# Substitutions in an antibody Fv against a PglD N-terminal domain-containing protein

The target was a PglD N-terminal domain-containing protein from Sphingobacteriaceae.

Target sequence (residues cited without a prefix): MLYIYGATAHAKVAVETAEELKLDIAGLIDKSLLITDVFDYPVELHQEINQEEDMVFLAILDSGLRQRIVSENCFWKYCSLIHPKAHVSKRADIGKGTLILPGASIAPDVQIGNHCVIGSNAVIASNTIVEDFVTIGPNSSIGSNVLIGSGSEISANIHISAEETIEKNSYIMSVQ

Starting Fv (heavy chain H: and light chain L:, each numbered sequentially): VH: EVKLLESGPGLVAPSESLSITCTISGFSLTSYRDSWIRQPPGKGLEWLGVIFNERMKLFNSLFKSRLSITRDNSKSQVFLEMDSLQTDDTAMYYCAKSELGVDLAYWGQGTSVTVSS VL: EIVMTQSPKFMSTSIGDRVNITCKATQNLNDAATWYQQKPGQSPQALIFLSSMRLTGVPARFTGSGSGTDFTLTINNVKSEDLADYFCLQTVQFKKTFGSGTKLEIK

A model of the two together, with the target as the first chain:
Amino acid sequence: MLYIYGATAHAKVAVETAEELKLDIAGLIDKSLLITDVFDYPVELHQEINQEEDMVFLAILDSGLRQRIVSENCFWKYCSLIHPKAHVSKRADIGKGTLILPGASIAPDVQIGNHCVIGSNAVIASNTIVEDFVTIGPNSSIGSNVLIGSGSEISANIHISAEETIEKNSYIMSVQ
Amino acid sequence: EVKLLESGPGLVAPSESLSITCTISGFSLTSYRDSWIRQPPGKGLEWLGVIFNERMKLFNSLFKSRLSITRDNSKSQVFLEMDSLQTDDTAMYYCAKSELGVDLAYWGQGTSVTVSS
Amino acid sequence: EIVMTQSPKFMSTSIGDRVNITCKATQNLNDAATWYQQKPGQSPQALIFLSSMRLTGVPARFTGSGSGTDFTLTINNVKSEDLADYFCLQTVQFKKTFGSGTKLEIK
């Protein structure tokens, strides 16, 4: 059974992606919210996870918080949610707990780590390494041979040139 | 559980080359990142470099001209090569892997290398 | 290059004491610091990452604090098995640099 951890607006995206994948969603878990359901799925404050039978997806957009929750729940089994409308090369490696949204395009020899969020229509060119807990915003384009350090967050509509290195915990935002 | 084991020559003459093999076994959540660190006797740790793939490697600037890091995925092995050894290259050499955003989370036991005439 | 300055270099303490080991960086790391323990004859083992996050299996008496350029590893209620060298590591850059180390001895 799949449990979605977190009941925020990001959880709605995770729930819809899981439904498109035809996964059985048992419910959501949230320790800090008054919300009792998301799209008629129940939200529970406390839920026991069967480490052998259950899968978890973290619907937490904040990269640091995702990492903290994983460190506190290291024995949980995490699954990735790759939307059917994403184009992922068969030669790309995708970690666990990662969300890849519709229209994203992942080139050959890309390595995407665990617990990443790849936004709608994001493009990741060949040989790029995306470390764990990275968030790439919608419509962003990442060049070839880029290194993106763990915990980094790249906003929507950002272009990263080929061969660039984005150090750990970087926040790359558009200037308005 | 990821396990790493270094193996190297032990004793090397000055001006010669060093080659160390890191053999990796067990499950890893990320298999694409392998790092090398050394520790001279009684001293601190020195980061040497990291390999992500054959096209993407980073090295400590002080050692870059003498270092090579390569990988053979079919054997689950990573190789460190260092040229033009001097006596101050005597150290314990370690391989390590980063995992789940924790840098250098798993370390091998190390292999001792002595550079002596 | 980010230089990590660690102090003290050596500390002698008693079982049950509270120990603080500090690490200062030449540049802002935000929270990107990691602490390692190296027991005699062993390789380093990670204790704390992201300044304050304890790895699984690390006793609660080990705590990390700080951000920016100043970081502290605190060992509460020191035990005999805590005899080790301790190192900090900056993890903001892919090219890593370690602190010089702190040798902790138990009286």

All structures and outcomes below were computed from predictions of the binding interface, and none was measured.

Design 1. H:Y32T + H:M56W changed a CDR-H1 tyrosine that rested on Q111 and a CDR-H2 methionine that lay against I129, N145 and V146. Predicted binding was greatly reduced relative to the starting design. The complex could not be modelled reliably, so no contacts were available to show whether the lost ring or the bulky tryptophan mattered more.

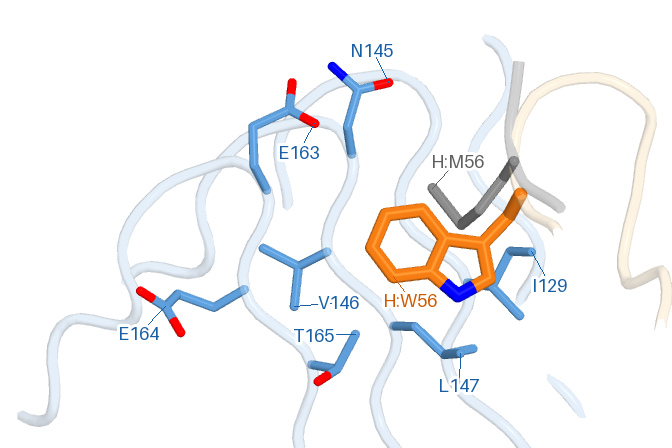
H:M56W near I129, N145 and V146, with the old side chain in gray, the new one in orange and target residues in blue. These views use one predicted model apiece and draw its polar contacts as dashes; the text goes by what most predictions agree on, which may be fewer bonds.

Design 2. H:R33K + L:N30R replaced a CDR-H1 arginine salt-bridged to E131 and a CDR-L1 asparagine with no consistent target contact. The modelled interface improved, and both substitutions were carried forward. H:K33 kept the salt bridge, while L:R30 lay against Y171 and hydrogen-bonded to it and to the N169 backbone. Hydrogen bonds also formed from H:L29 to N114, H:T30 to D132 and L:D31 to N169, although L:T56 left C74. The longer reach of L:R30 probably helped, but neither substitution was tested alone.

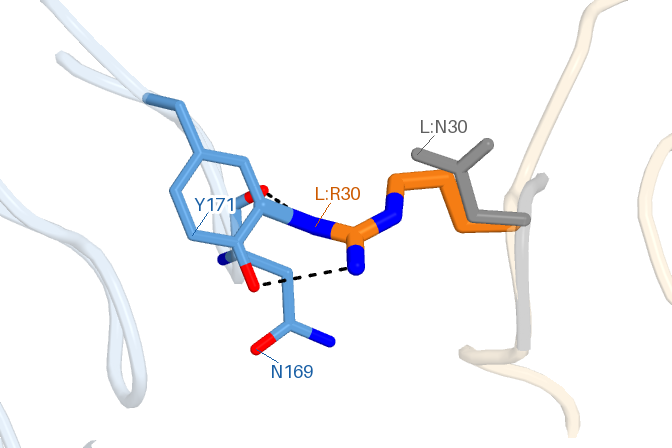
L:N30R beside N169 and Y171.

Design 3. H:T30A + H:Y32D altered CDR-H1, where both old residues hydrogen-bonded to D132 and the tyrosine now covered I129, E131 and D132. Predicted binding was reduced compared with the best design so far. The alanine made no lasting contact, the aspartate met only Q111, and the H:L29 and L:D31 hydrogen bonds disappeared. Removing hydroxyl donors and adding a negative charge plausibly suited this acidic patch poorly.

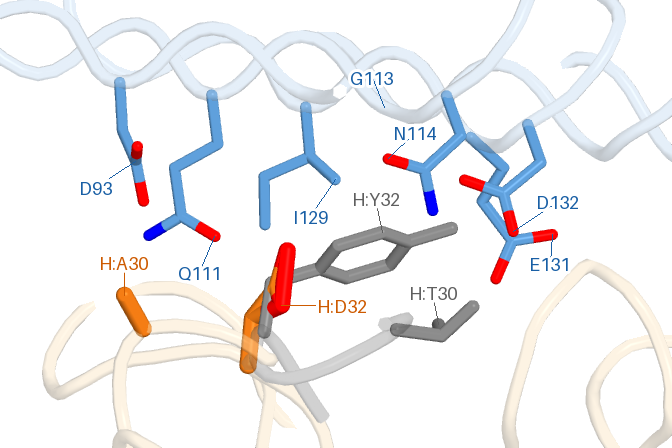
H:T30A + H:Y32D with Q111, I129, E131 and D132.

Design 4. H:L58P + H:L100Y exchanged two leucines. H:L58 in CDR-H2 had touched L147, while H:L100 in CDR-H3 had sat against N114 and F133, its backbone bonded to Q67 and D132. The modelled interface deteriorated sharply. No dependable binding geometry emerged, leaving backbone strain from proline and crowding by tyrosine as conjectures.

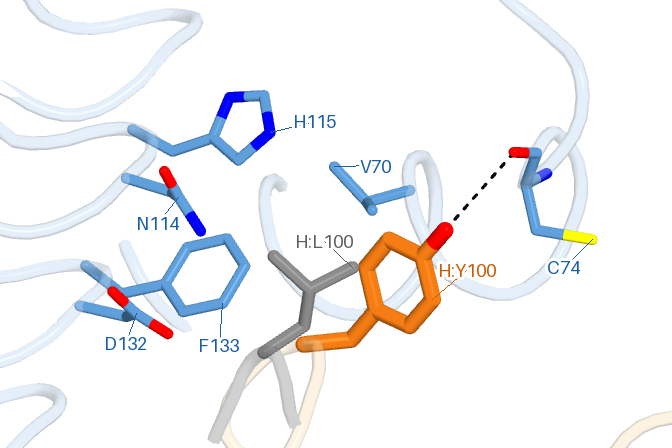
H:L100Y among V70, N114, D132 and F133.

Design 5. H:Y32D + H:G101E replaced the tyrosine on I129, E131 and D132 along with a CDR-H3 glycine whose backbone bonded to K168. The pair was expected to reduce affinity greatly. H:D32 only grazed Q111 and H:E101 only grazed Q67, while H:L29, H:T30 and H:L100 lost hydrogen bonds. The new carboxylates may have been repelled by E131 and D132, and the glutamate may also have lacked room.

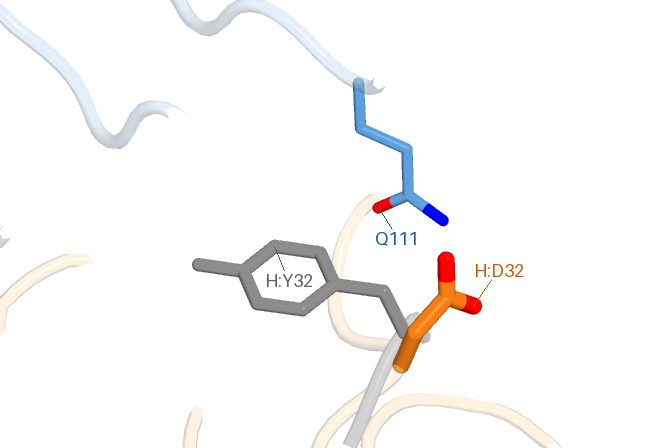
H:Y32D near Q111, with the old binder laid onto the new pose.

Design 6. H:Y32F + H:L100F removed the hydroxyl from the tyrosine bonded to D132 and enlarged the leucine on N114 and F133. Predicted binding was reduced. Both rings settled elsewhere, H:F32 against D93, Q111, I112 and G113, and H:F100 against V70 and C74. The hydrogen bonds at both positions were lost, as was that from H:G101 to K168, and the new packing apparently did not compensate.

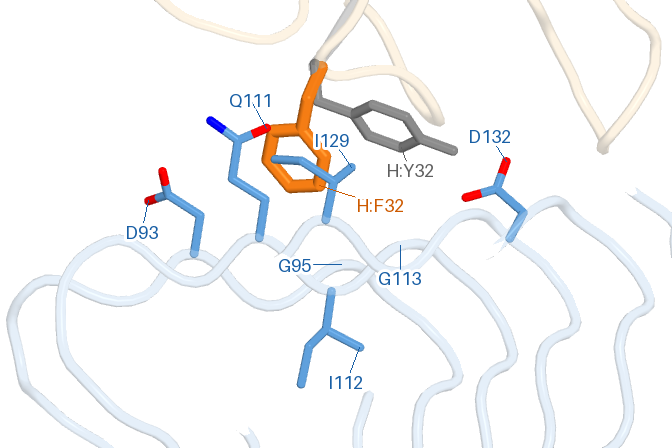
H:Y32F with D93, Q111, I112, G113 and D132.

Design 7. H:F52I + L:L50S shrank a CDR-H2 phenylalanine on I129 and L147 and a CDR-L2 leucine on Q67. A large reduction in predicted binding followed. The isoleucine kept the same partners, but the serine scarcely reached Q67, and H:T30 and H:M56 lost contact with D132 and N145, respectively. The smaller side chains probably buried less surface.

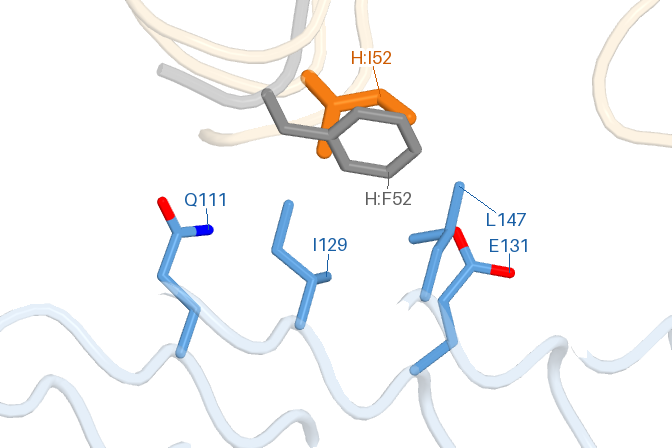
H:F52I against I129 and L147.

Design 8. H:F52Y + H:L100I added a hydroxyl to the ring on I129 and L147 and changed the branching of the leucine on N114 and F133. Predicted binding was essentially unchanged, and design 2 remained the best design so far. H:Y52 kept its packing and gained a hydrogen bond to E131. H:I100 still met N114 and F133, but the backbone bonds to Q67 and D132 vanished, along with bonds from H:L29, H:T30 and H:G101. Gains and losses may have cancelled.

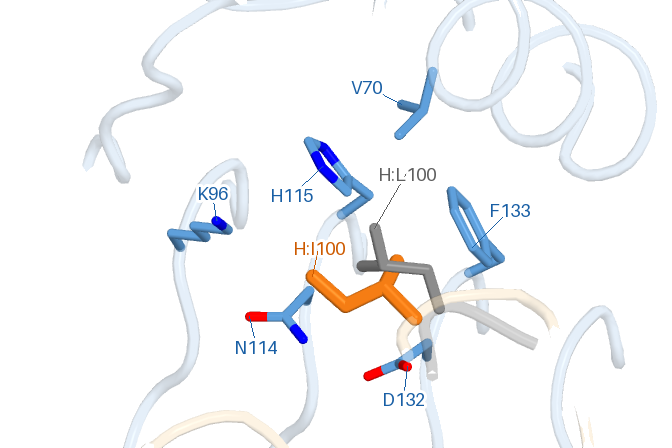
H:L100I near N114, D132 and F133.

Design 9. H:F52Y + L:T91D changed the phenylalanine on I129 and L147 together with a CDR-L3 threonine that leaned on K168. The modelled interface improved greatly, and both substitutions were carried forward. H:Y52 again bonded to E131, and L:D91 formed a salt bridge and a backbone hydrogen bond with K168. H:L100 shifted from N114 to V70 and H:G101 gained a bond to S150, although H:L29 and H:T30 lost their bonds and H:D103 approached the like-charged E131. Comparison with design 8 suggested that the new charge pair mattered, though the tyrosine's share was not isolated.

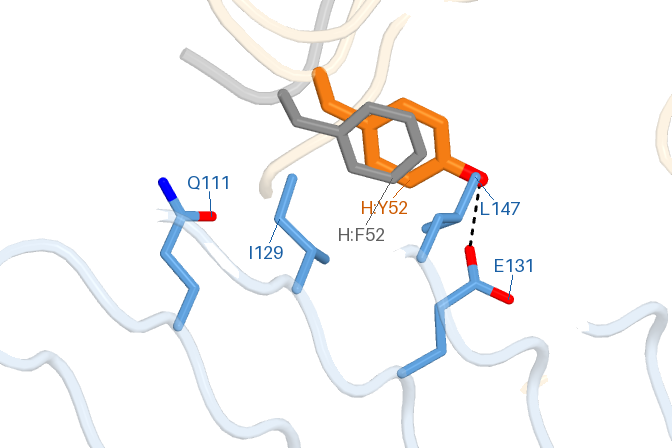
H:F52Y with I129, E131 and L147.

Design 10. H:G101Y + L:D91Y replaced the glycine, whose backbone now bonded to Q67, D132, S150 and K168, and the aspartate paired with K168. Predicted binding was greatly reduced relative to design 9. H:Y101 lay on V70 and F133 without those backbone bonds, L:Y91 only brushed K168, and H:K33 sat near that lysine's like charge. Aromatic packing seemed a poor replacement for the polar network.

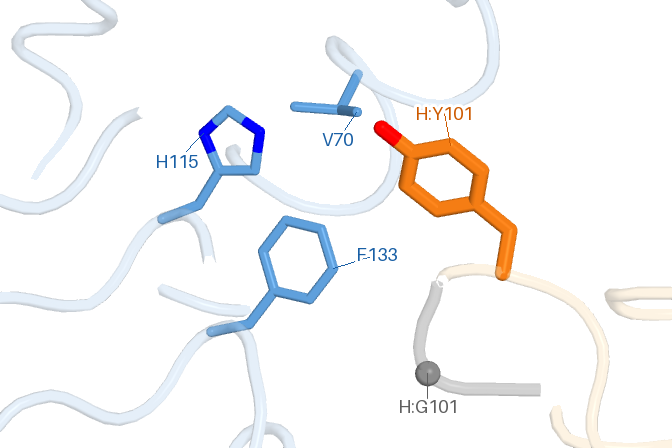
H:G101Y near V70, H115 and F133, with the old binder laid onto the new pose.

Design 11. H:G101I + H:D103Y changed the same hydrogen-bonding glycine and a CDR-H3 aspartate that bridged to K168 while lying near E131. The modelled interface deteriorated severely. Neither new residue held a target contact, and H:L100 came away from Q67 and V70. Any relief of repulsion from E131 was probably outweighed by losing the salt bridge and the loop's close approach.

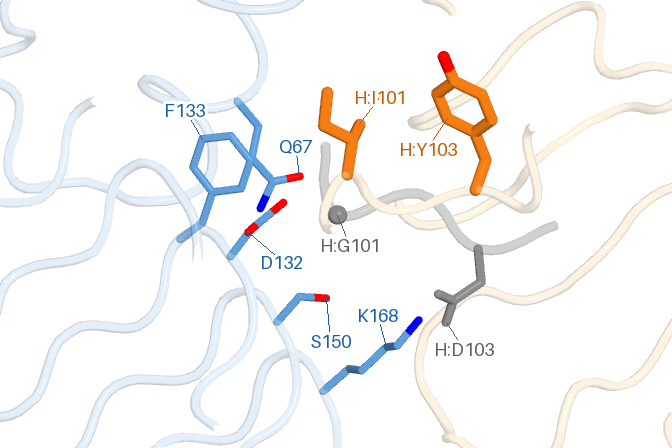
H:G101I + H:D103Y with Q67, D132, S150 and K168.

Design 12. H:D103M + L:S52P replaced that aspartate on K168 and a CDR-L2 serine hydrogen-bonded to R68. These substitutions were expected to reduce affinity substantially. Methionine hardly reached K168, proline had no stable partner, and H:G101 lost its bonds to S150 and K168. The H:L29 and H:T30 bonds returned, but apparently could not offset the loss of polar partners for K168 and R68.

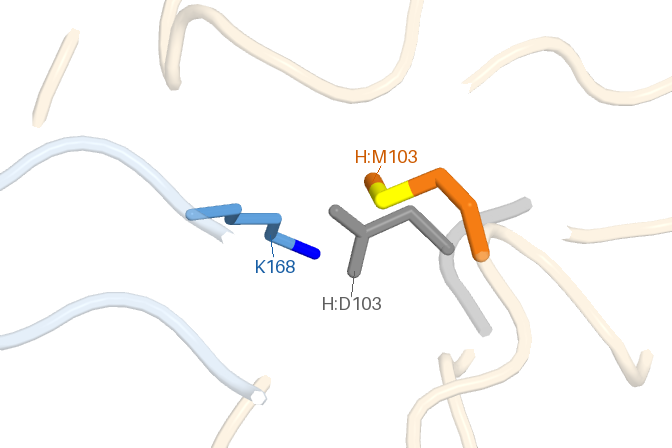
H:D103M beside K168.

Design 13. H:G101N + L:L50M altered the glycine bonded to Q67, D132, S150 and K168, and the leucine that rested on Q67 with its backbone bonded to R68. Predicted binding was reduced. H:N101 bonded to Q67, touched F133 and kept the K168 backbone bond, but not those to D132 and S150. L:M50 lay along Q67 and R68, and H:R55 gained a salt bridge to D109, while H:L100 lost Q67 and V70. Even a modest polar side chain seemed to displace CDR-H3.

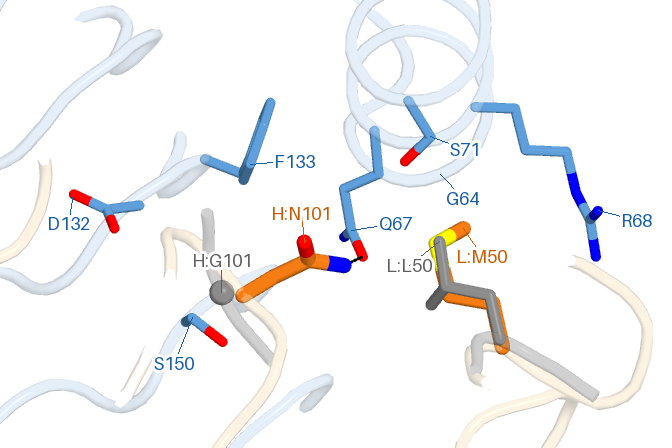
H:G101N + L:L50M among Q67, R68, D132, F133 and S150.

Design 14. H:K33R + L:L50Y restored the original arginine in place of the lysine paired with E131 and replaced the leucine at Q67 and R68. The modelled interface deteriorated markedly. The E131 salt bridge persisted, but L:Y50 only skimmed G64, Q67, R68 and N169, and the bonds from H:G101 to D132 and L:R30 to N169 were lost. The ring may have fitted poorly, although an effect of the arginine could not be excluded.

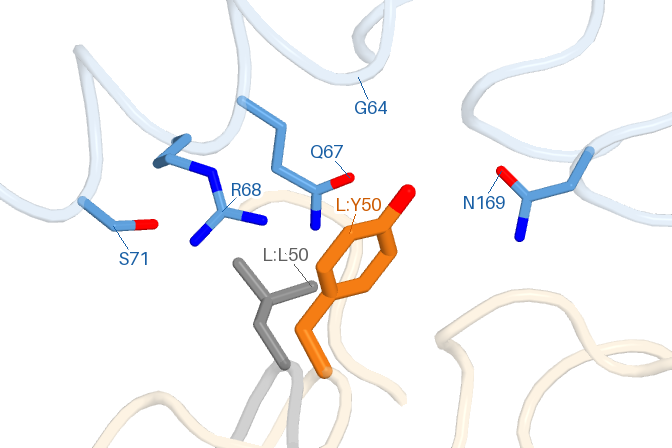
L:L50Y with G64, Q67, R68 and N169.

Design 15. H:Y32G + H:L100V removed a tyrosine side chain that by now only grazed Q111 and shortened the leucine that touched V70 and bonded to Q67. Predicted binding was about the same, and the substitutions were not kept. H:G32 had no regular contact, while H:V100 retained the Q67 backbone bond and nestled against V70, S71 and F133. The bonds from H:G101 to D132 and L:R30 to N169 were lost. The tyrosine had probably become dispensable once it no longer engaged D132.

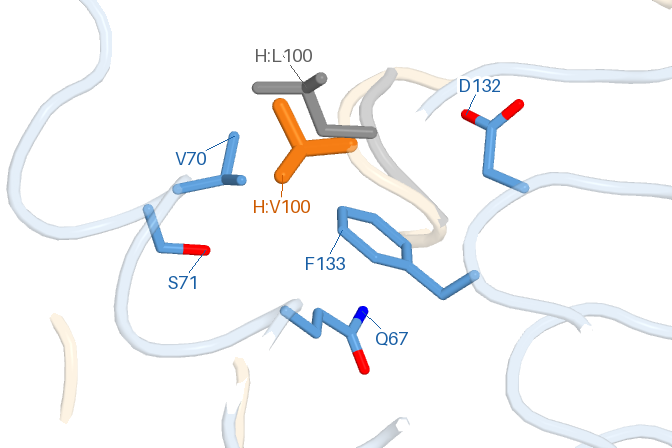
H:L100V near Q67, V70, S71 and F133.

Design 16. L:L50F + L:V92R changed the leucine at Q67 and R68 and a CDR-L3 valine joined to K168 by a backbone-to-backbone hydrogen bond. This design was expected to reduce affinity. L:R92 kept that bond and added another to the K168 backbone. L:F50 still touched Q67, but neither it nor L:S52 bonded to R68. The looser hold on R68 may have outweighed the gain.

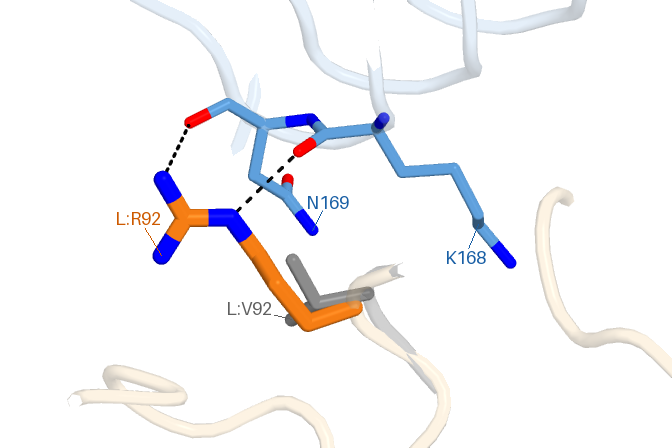
L:V92R beside K168 and N169.

Design 17. H:G101Y + L:L50F put aromatic rings in place of the glycine bonded to Q67, D132, S150 and K168 and the leucine at Q67 and R68. Predicted binding was greatly reduced. H:Y101 rested on V70, S71 and F133 and L:F50 on Q67, but both positions lost their backbone bonds, as did H:L100. Design 16 shared L:L50F and suffered less, which pointed to the glycine's replacement as the likely additional cost.

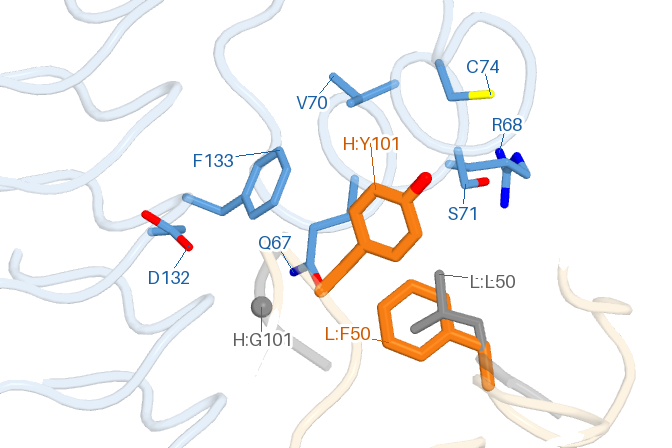
H:G101Y + L:L50F with Q67, R68, V70, S71 and F133.

The best design overall was design 9, which carried H:R33K + H:F52Y + L:N30R + L:T91D. Its interface was modelled with confidence, and its predicted binding was greatly improved over the start.

Final Fv: VH: EVKLLESGPGLVAPSESLSITCTISGFSLTSYKDSWIRQPPGKGLEWLGVIYNERMKLFNSLFKSRLSITRDNSKSQVFLEMDSLQTDDTAMYYCAKSELGVDLAYWGQGTSVTVSS VL: EIVMTQSPKFMSTSIGDRVNITCKATQNLRDAATWYQQKPGQSPQALIFLSSMRLTGVPARFTGSGSGTDFTLTINNVKSEDLADYFCLQDVQFKKTFGSGTKLEIK

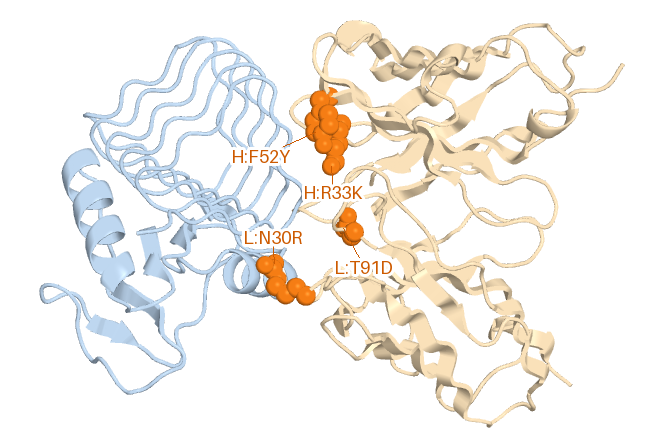
The whole final complex, with the target in pale blue, the binder in pale orange and the side chains that differ from the start as orange spheres.

Against this target, the predictions favored complementary partners for K168 and E131. K168 was best served by aspartates at L:91 and H:103, supported by backbone bonds from L:V92 and H:G101. E131 was met by lysine at H:33 and tyrosine at H:52, whose ring joined H:M56 and L:F94 on the hydrophobic surface around I129 and L147. Arginine at L:30 reached N169, while leucine at L:50 and serine at L:52 held the helix bearing Q67 and R68. In CDR-H3, the models favored glycine at H:101, probably because it let the backbone approach closely, and an aliphatic residue at H:100, where isoleucine and valine appeared tolerable alternatives to leucine. Tyrosine at H:32 seemed to matter only in the earlier designs.

The predictions disfavored designs with a side chain at H:101, an aromatic ring at H:100, any tested replacement of L:L50, an acid at H:32, or the loss of either aspartate facing K168. Because all substitutions were made in pairs, these preferences for single positions remained inferences.